Client: The target is A-type ATP synthase subunit F, with this sequence: MLEVEELKIVAIGDEDAVAGFKLAGVSEGKVAKTPEEVEAALKEAARDEEVAVVIITEDVASKAPSLLQELYLRPRPAIVEVPSKSGAVEEREDPIRELLRRAIGVEVSVG

The starting antibody Fv is: VH: EVQLVESGGGLVQPKGSLKLSCAASGFTFSDYKMNWVRQAPGKGLEWVARIRDKSNNYVTYYADSVKDRFTISRDDSQSMLYLQMNNLKTEDTAMYYCVRGSFDYWGQGTSVTVSS VL: DIQMTQSPASLSASVGETVTITCRASGNIIGQLAWFQQKQGKSPQLLVYNAALLEDGVPSRFSGSGSGTQYSLKINSLQPEDFGSYYCQHNYSFPRTFGGGTKLEIK

The two are predicted to dock like this:
């Protein structure tokens, strides 16, 4: 039986988003900008049994809507869409840590 | 495109040893977990071993049937996957497949026969 | 260890028919299940991953479904190239285990 604290979070977004999530403690990021790249990154994350959560920016998520619809039907990985900096107005404190707390409901090991 | 080419199979006596190789091309090998899967003649598929990529510290996993006899290893600089098989038994007779971590690409296999 | 019980072991069907192959896991695998096709003399090919996601290049007449411990592969409107063996596999825990296989033969 695998303990939850060893599960991974994967971030998908542009270079700036991935860098931001890794600074916030997300262990793995995949830079993806084209629809083809986004779909490949999502499939790779979905195939990885250790990935519990995928964090994806809304601008990038819009490029693979059908695949995301299918992934939302699955219990894992949990898909969390977050505002992109290009299309969002941020007025809250550290939204990345808040989203992690809400999305998974547990403490996650960050490497 | 993606290619996985196994080699090193053959005829070997019980208690003998054999080392299988898999040459990978068409993708960044060091980014991928890798597996060996085998299939005895006329039988189903059996997962044998897995090795994770460098960012996951090359952690290895084995089926109970081969633990302590087989060793999976990799050389990322040459894009090679290996399976060292020691103390071979007749039940190890099978086609051995090199398989990419998500099981999305399989090699053509290399045949191992363990017989007196 | 999680055991995969696949049924039927063999199945005869005609071109144009619809068939369903089932897999039962001995414990909840939360949709961490793949389906493979193996034609005679060839290596297996991935059809479905994560229970229901179709691998690129796989015809839409293939579909996977299921949750918990019960999973199915459905093949609509069988074509001549669909005959062969099919295997399910869980990747929820170690060891990875395969079902016993289903040989799909032309009637």
């Amino acid at each position: 039986m695998l303990e939850v604290e060893e599960l991974k979070i994967v971030a998908i977004g542009d270079e700036d988003a991935v860098a931001g999530f890794k600074l916030a403690g997300v262990s793995e990021g995949k830079v993806a900008k084209t629809p083809e790249e986004v779909e490949a990154a999502l499939k790779e994350a979905a195939r990885d049994e250790e990935v519990a959560v995928v964090i994806i920016t809304e601008d990038v998520a819009s490029k693979a809507p059908s695949l995301l619809q299918e992934l939302y039907l699955r219990p894992r990985p949990a898909i969390v869409e977050v505002p992109s900096k290009s299309g969002a107005v941020e007025e809250r404190e550290d939204p990345i840590r808040e989203l992690l707390r809400r999305a998974i409901g547990v403490e996650v090991s960050v490497g | 495109e993606v290619q996985l080419v196994e080699s090193g199979g053959g005829l070997v006596q019980p208690k003998g040893s054999l080392k299988l190789s898999c040459a990978a091309s068409g993708f960044t090998f060091s980014d991928y977990k890798m597996n060996w899967v085998r299939q005895a003649p006329g039988k189903g598929l059996e997962w044998v071993a897995r090795i994770r990529d460098k960012s996951n510290n090359y952690v290895t996993y084995y089926a109970d049937s081969v633990k302590d006899r087989f060793t999976i290893s990799r050389d990322d600089s040459q894009s090679m996957l290996y399976l060292q098989m020691n103390n071979l038994k007749t039940e190890d007779t099978a086609m051995y497949y090199c398989v990419r971590g998500s099981f999305d690409y399989w090699g053509q296999g290399t045949s191992v026969t363990v017989s007196s | 260890d999680i055991q995969m019980t696949q049924s039927p072991a063999s199945l005869s069907a005609s071109v144009g028919e619809t068939v369903t192959i089932t897999c039962r896991a001995s414990g909840n695998i939360i949709g961490q299940l793949a389906w493979f096709q193996q034609k005679q003399g060839k290596s297996p090919q991935l059809l479905v991953y994560n229970a229901a996601l179709l691998e690129d290049g796989v015809p839409s007449r293939f579909s996977g479904s299921g949750s918990g411990t019960q999973y199915s592969l459905k093949i609509n409107s069988l074509q001549p190239e669909d005959f062969g063996s099919y295997y399910c596999q869980h990747n929820y825990s170690f060891p990875r285990t395969f079902g016993g296989g289903t040989k799909l033969e032309i009637k």

Consultant: Every structure and every rise or fall in binding discussed here comes from computation, and none has been checked by experiment.

Client: With each chain numbered sequentially, what does VH N56D do?

Consultant: Predicted affinity is lower. VH Asn56, in CDR-H2, only grazes target Lys8 and Glu50. Aspartate adds a negative charge that Glu50 might repel, but the mutant cannot be placed reliably, so that is a guess. The starting design stays.

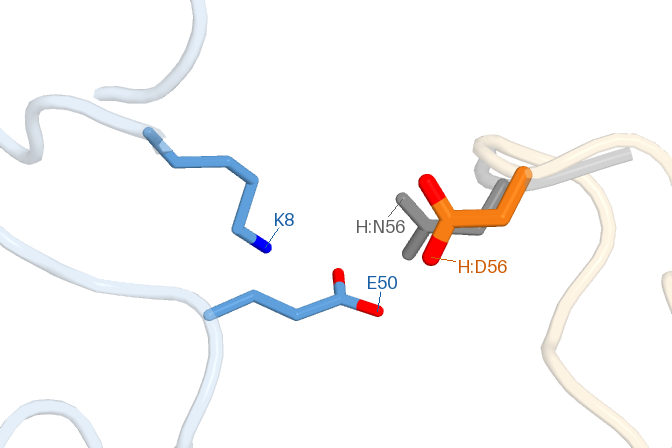
VH N56D is laid onto the earlier pose near target Lys8 and Glu50, with the old side chain gray, the new one orange and target residues blue. Here and below, any dashes link polar atoms that lie close in one sampled model; the text goes by what most predictions agree on, which may be fewer bonds.

Client: What about VL N50Y together with VL Y92F?

Consultant: Computed binding goes down sharply. VL Asn50 in CDR-L2 lightly touches target Ala46, Arg74, Arg76 and Pro77, while VL Tyr92 in CDR-L3 brushes Arg76. The mutant has no dependable pose. A bulky ring at position 50 may crowd the target loop, but neither replacement can be blamed alone, and both are dropped.

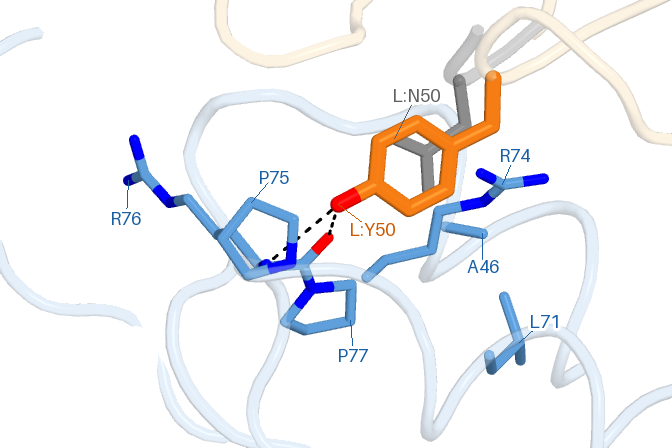
VL N50Y is shown with target Ala46, Leu71 and the loop from Arg74 to Pro77.

Client: How does VL Q32N fare?

Consultant: It comes out ahead in the prediction and becomes the best design so far. VL Gln32 in CDR-L1 only skims target Glu49 and Arg76, whereas asparagine hydrogen-bonds to Arg76. The shorter amide seems to fit this spot better. Elsewhere, VH Tyr32 gains a hydrogen bond to target Glu44, and VL Ile30 loses its contact with target Arg76.

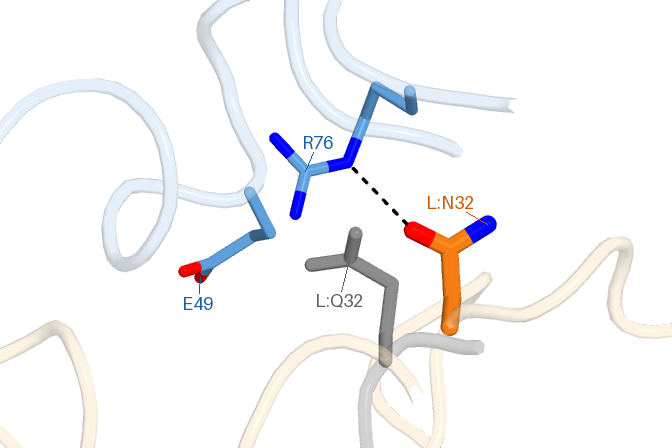
VL Q32N is shown beside target Glu49 and Arg76.

Client: And VL I30N, in the same loop?

Consultant: The predicted effect is positive, so it is carried forward. Both isoleucine and asparagine rest against target Pro75, and the contacts do not explain the gain. A polar side chain may simply suit a position that is perhaps partly exposed to water.

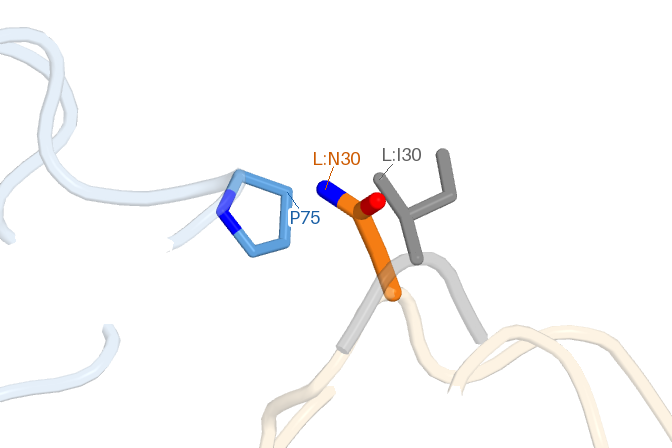
VL I30N is shown next to target Pro75.

Client: What happens with VH Y32M plus VH K33D?

Consultant: This mutant is far inferior by the score and is discarded. In CDR-H1, VH Tyr32 lies against target Glu44 and hydrogen-bonds to it, while methionine hardly reaches it. VH Lys33 forms salt bridges with target Asp48 and Glu50, while aspartate puts a like charge beside Glu50. VH Asp104 also loses its packing against target Arg47. Reversing a charge at an acidic patch looks costly, though its effect cannot be separated from the loss of tyrosine.

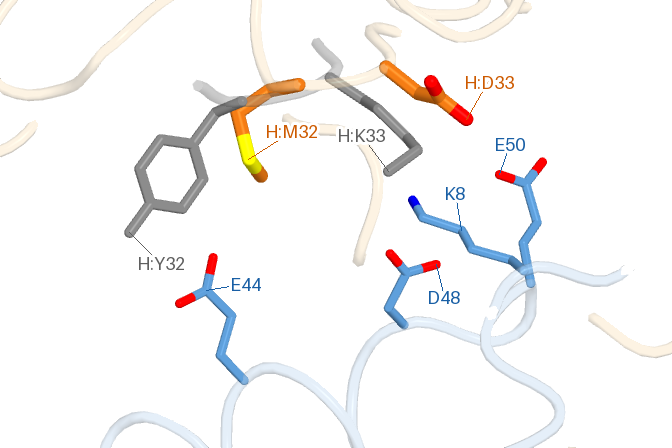
VH Y32M and K33D are shown with target Lys8, Glu44, Asp48 and Glu50.

Client: What is the result for VL N50T?

Consultant: Predicted affinity is much lower, so asparagine stays. In the best design so far, VL Asn50 sits against target Arg74 and hydrogen-bonds to the backbone of target Arg76. Threonine keeps the packing without that bond, and VL Leu53 loses contact with Arg74. Its shorter, branched side chain probably cannot put a polar group where the amide sits.

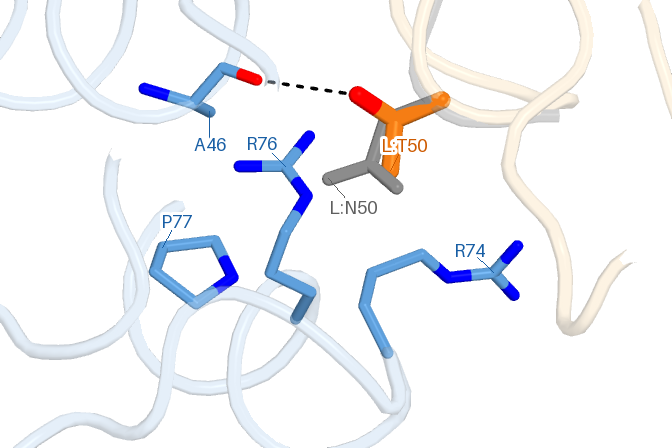
VL N50T is shown among target Ala46, Arg74, Arg76 and Pro77.

Client: Suppose VH D104N is combined with VL N91L?

Consultant: Computed binding goes up, and both replacements are kept. VH position 104 in CDR-H3 leans on target Arg47 before and after, as VL position 91 in CDR-L3 does on target Glu49. Elsewhere, VL Asn50 gains a hydrogen bond to the backbone of target Ala46, while VH Tyr32 loses its packing against target Glu44. The interface may settle a little differently, but the direct contacts offer no explanation, and neither replacement earns the credit alone.

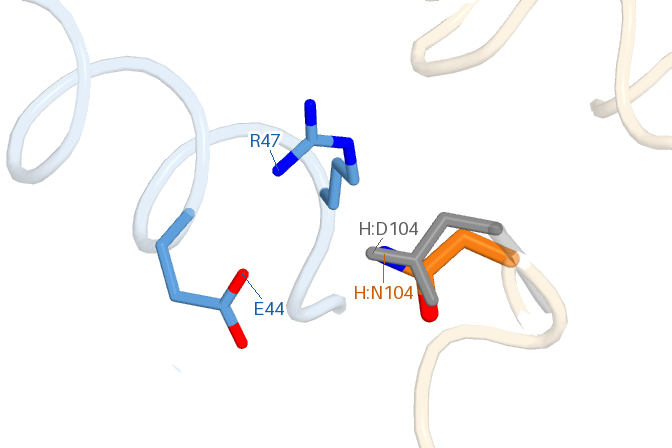
VH D104N is shown near target Glu44 and Arg47.

Client: Where does VL L53E land?

Consultant: Far behind in the prediction, so leucine remains. VL Leu53 in CDR-L2 nestles against target Glu70 and Arg74. Glutamate could in principle pair with the arginine, but it also gives up nonpolar surface and brings an acid close to Glu70. Those costs may dominate, although the mutant's placement is too uncertain to tell.

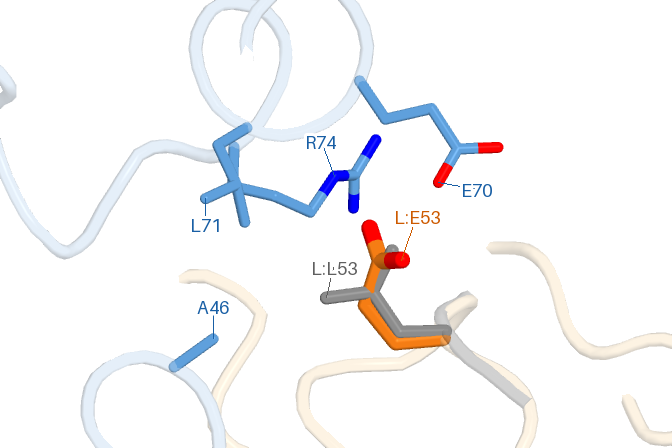
VL L53E is laid onto the earlier pose, with target Ala46, Glu70, Leu71 and Arg74.

Client: What does the framework replacement VL Y49G do?

Consultant: Its predicted effect is strongly negative, and it is not kept. The ring of VL Tyr49 covers target Ala46 and Arg47, whereas glycine makes no lasting contact. VL Leu53 also loses touch with target Arg74. VL Leu46 and Glu55 now press against target Arg47, and VH Arg50 gains a salt bridge to target Glu5, but these apparently cannot make up for the missing ring.

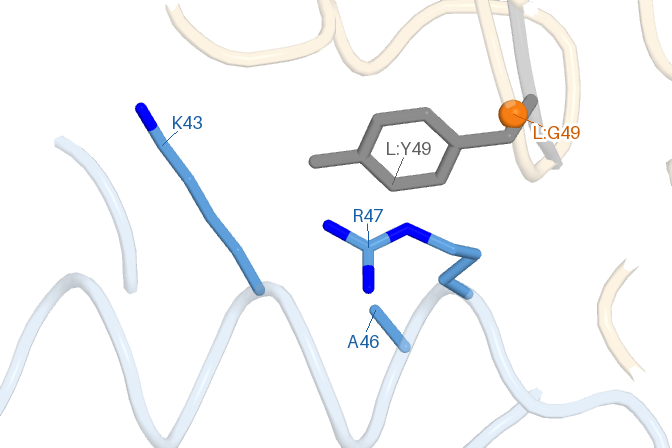
VL Y49G is shown with target Lys43, Ala46 and Arg47.

Client: How about VH G101R?

Consultant: Computed binding is essentially unchanged, and glycine stays. VH Gly101 in CDR-H3 has no persistent target contact. Arginine forms salt bridges with target Glu44 and Asp48, but it also approaches the positive target Lys8, and VH Lys33 loses its own bridge to Asp48. The gains and costs plausibly cancel: a new salt bridge may just take a neighbor's partner.

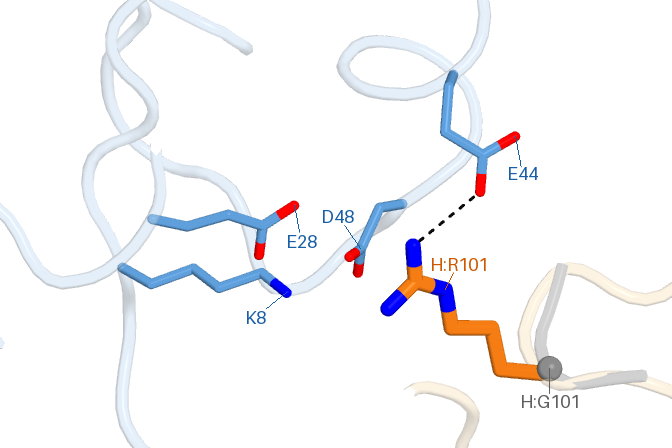
VH G101R is shown amid target Lys8, Glu28, Glu44 and Asp48.

Client: What if VL N32Q restores the original glutamine?

Consultant: That mutant is inferior by the score, so VL Asn32 is retained. Here either amide hydrogen-bonds to target Arg76, so that bond alone cannot explain the preference. With glutamine, VL Asn50 loses its bond to the backbone of target Ala46, and VL Leu53 parts from target Arg74. The longer side chain may disturb the fit nearby.

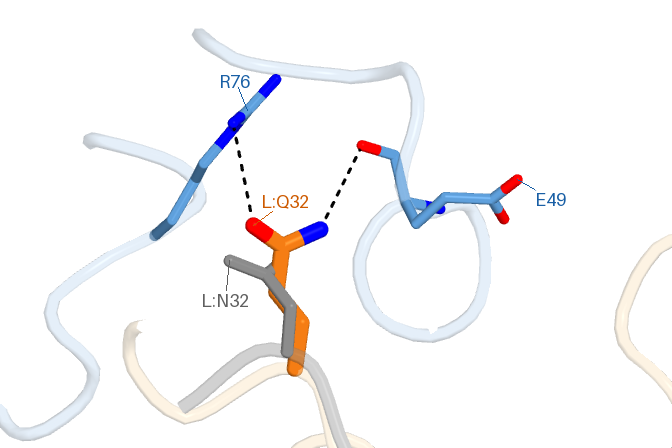
VL N32Q is shown alongside target Glu49 and Arg76.

Client: What comes of VL R96F?

Consultant: Predicted affinity is higher, making this the best design so far. VL Arg96 in CDR-L3 forms salt bridges with target Glu6 and Glu49. Phenylalanine gives those up, still lies against Glu49 and adds contact with target Leu2. Target Glu6 finds other partners: VH Arg52 hydrogen-bonds to its backbone, and VH Tyr61 both touches and hydrogen-bonds to it. Nonpolar packing and these new bonds seem to outweigh the lost bridges and a lost contact between VL Leu53 and target Arg74.

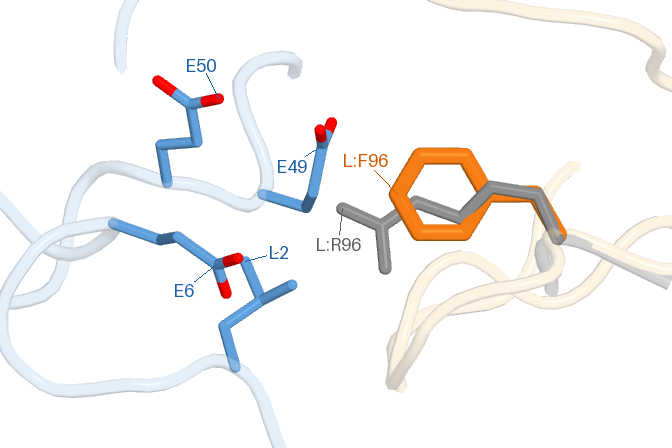
VL R96F is shown with target Leu2, Glu6, Glu49 and Glu50.

Client: How does VL N50E compare?

Consultant: Computed binding goes down, so it is set aside. VL Asn50 hydrogen-bonds to the backbone of target Ala46 and Arg76, and through its own backbone to target Arg74. Glutamate lies against both arginines and forms a salt bridge with Arg76, but lacks those hydrogen bonds. Even with an added bridge from VL Asp56 to target Arg47, charge pairing appears a poor substitute for the amide's fit to the backbone.

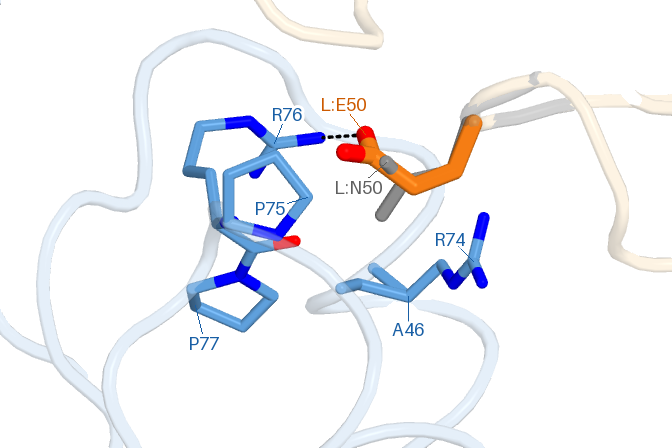
VL N50E is shown beside target Ala46 and the stretch from Arg74 to Pro77.

Client: And VL Y49F?

Consultant: It comes out about level in the prediction, and tyrosine is left in place. Phenylalanine keeps the contacts with target Ala46 and Arg47 and adds target Lys43, while VH Arg52 loses its bond to the backbone of target Glu6. Together with the glycine mutant, this suggests that the ring matters and the hydroxyl is dispensable.

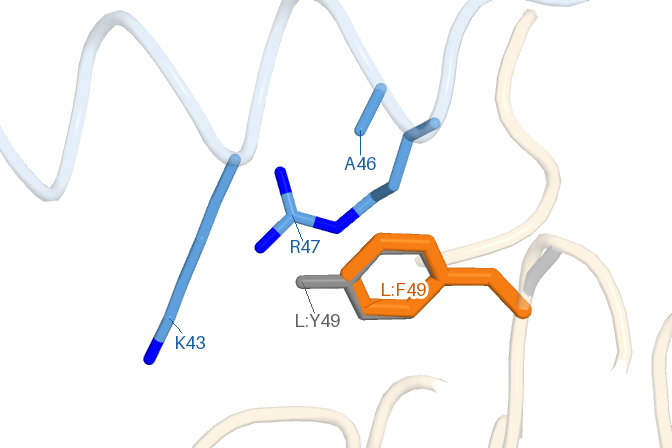
VL Y49F is shown next to target Lys43, Ala46 and Arg47.

Client: What is the effect of VH R50N?

Consultant: Predicted affinity is far lower, and the replacement is dropped. VH Arg50 in CDR-H2 forms salt bridges with target Glu49 and Glu50, whereas the short, neutral asparagine holds no stable contact. VH Arg52 also loses its packing and backbone bond with target Glu6. VH Lys33 picks up a bridge to target Glu49 and VL Leu53 regains target Arg74, apparently without compensating.

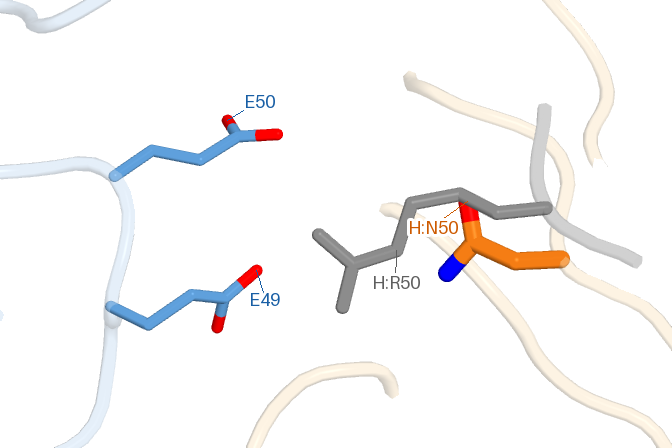
VH R50N is shown with target Glu49 and Glu50.

Client: What about VH R50Q?

Consultant: This also falls far behind the best design so far in the prediction. Glutamine is longer than asparagine but still uncharged, and it replaces neither bridge to target Glu49 or Glu50. The pose shifts: VH Tyr32 loses its hydrogen bond to target Glu44, VH Lys33 its packing against target Glu50, and VH Arg52 its bond to the backbone of target Glu6. VH Arg50, which stays, may therefore help set the binder's orientation.

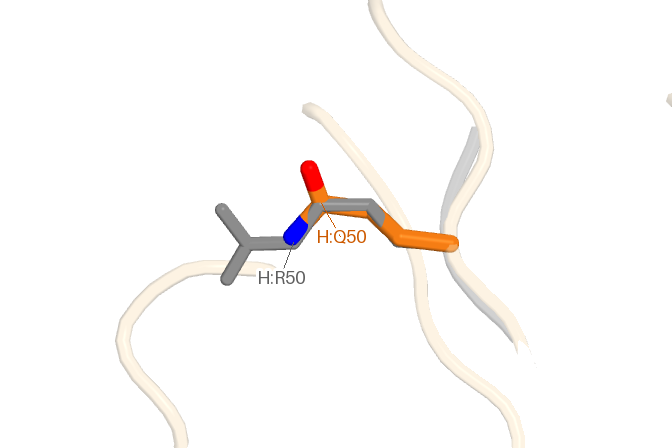
VH R50Q is shown with the old binder laid onto the new pose and no target residue near enough to draw.

Client: And VH R50S?

Consultant: The predicted effect is negative, so arginine is kept. Serine likewise loses the bridges to target Glu49 and Glu50, and the surrounding contacts change as they do with asparagine. They do not explain why serine costs less than the amides. All these mutants are consistent with a need for a long, positive side chain here.

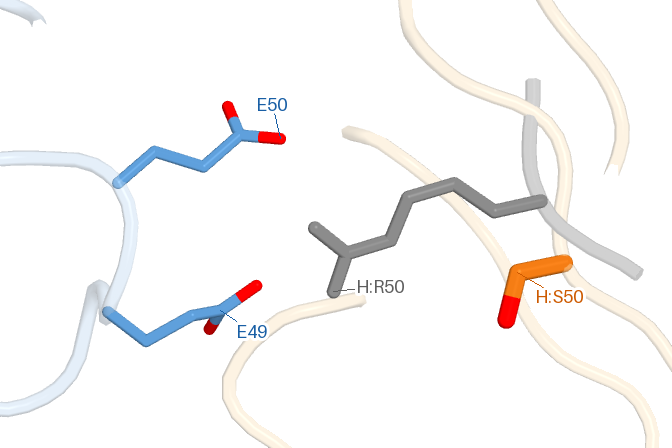
VH R50S is shown near target Glu49 and Glu50.

Client: Which design is best overall?

Consultant: The one carrying VH D104N with VL I30N, Q32N, N91L and R96F. Its predicted affinity is far higher than that of the starting design, and its interface is modelled with confidence. Its sequence is: VH: EVQLVESGGGLVQPKGSLKLSCAASGFTFSDYKMNWVRQAPGKGLEWVARIRDKSNNYVTYYADSVKDRFTISRDDSQSMLYLQMNNLKTEDTAMYYCVRGSFNYWGQGTSVTVSS VL: DIQMTQSPASLSASVGETVTITCRASGNINGNLAWFQQKQGKSPQLLVYNAALLEDGVPSRFSGSGSGTQYSLKINSLQPEDFGSYYCQHLYSFPFTFGGGTKLEIK

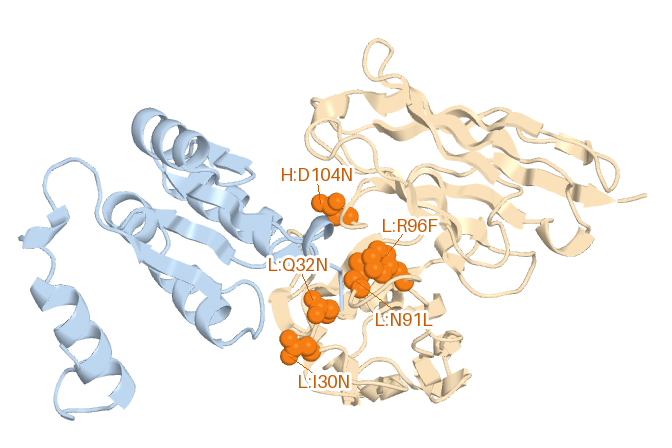
The whole final complex is shown with the target pale blue, the binder pale orange and the side chains that differ from the start as orange spheres.

Client: So what does this target want from a binder?

Consultant: The predictions favor long, positive side chains facing the target's acidic loop of Asp48, Glu49 and Glu50. VH Arg50 has the clearest support, with VH Lys33 and Arg52 alongside. Against the target helix at Ala46 and Arg47, they favor an aromatic ring at VL 49, while VL Glu55 and Asp56 pair with target Arg47 and Lys43.

Along the target loop from Arg74 to Arg76, the preference is for small, neutral amides: asparagine at VL 30, 32 and 50, the last bonding to the target backbone. Near target Leu2, phenylalanine at VL 96 is favored over arginine. VH Asn104 and VL Leu91 are supported only as a pair.

The predictions argue against removing the charge at VH 50 or the ring at VL 49, swapping out VL Asn50, and placing acids at VH 56, VL 50, VL 53 or, probably, VH 33. They also favor judging any new salt bridge by the packing and hydrogen bonds it displaces.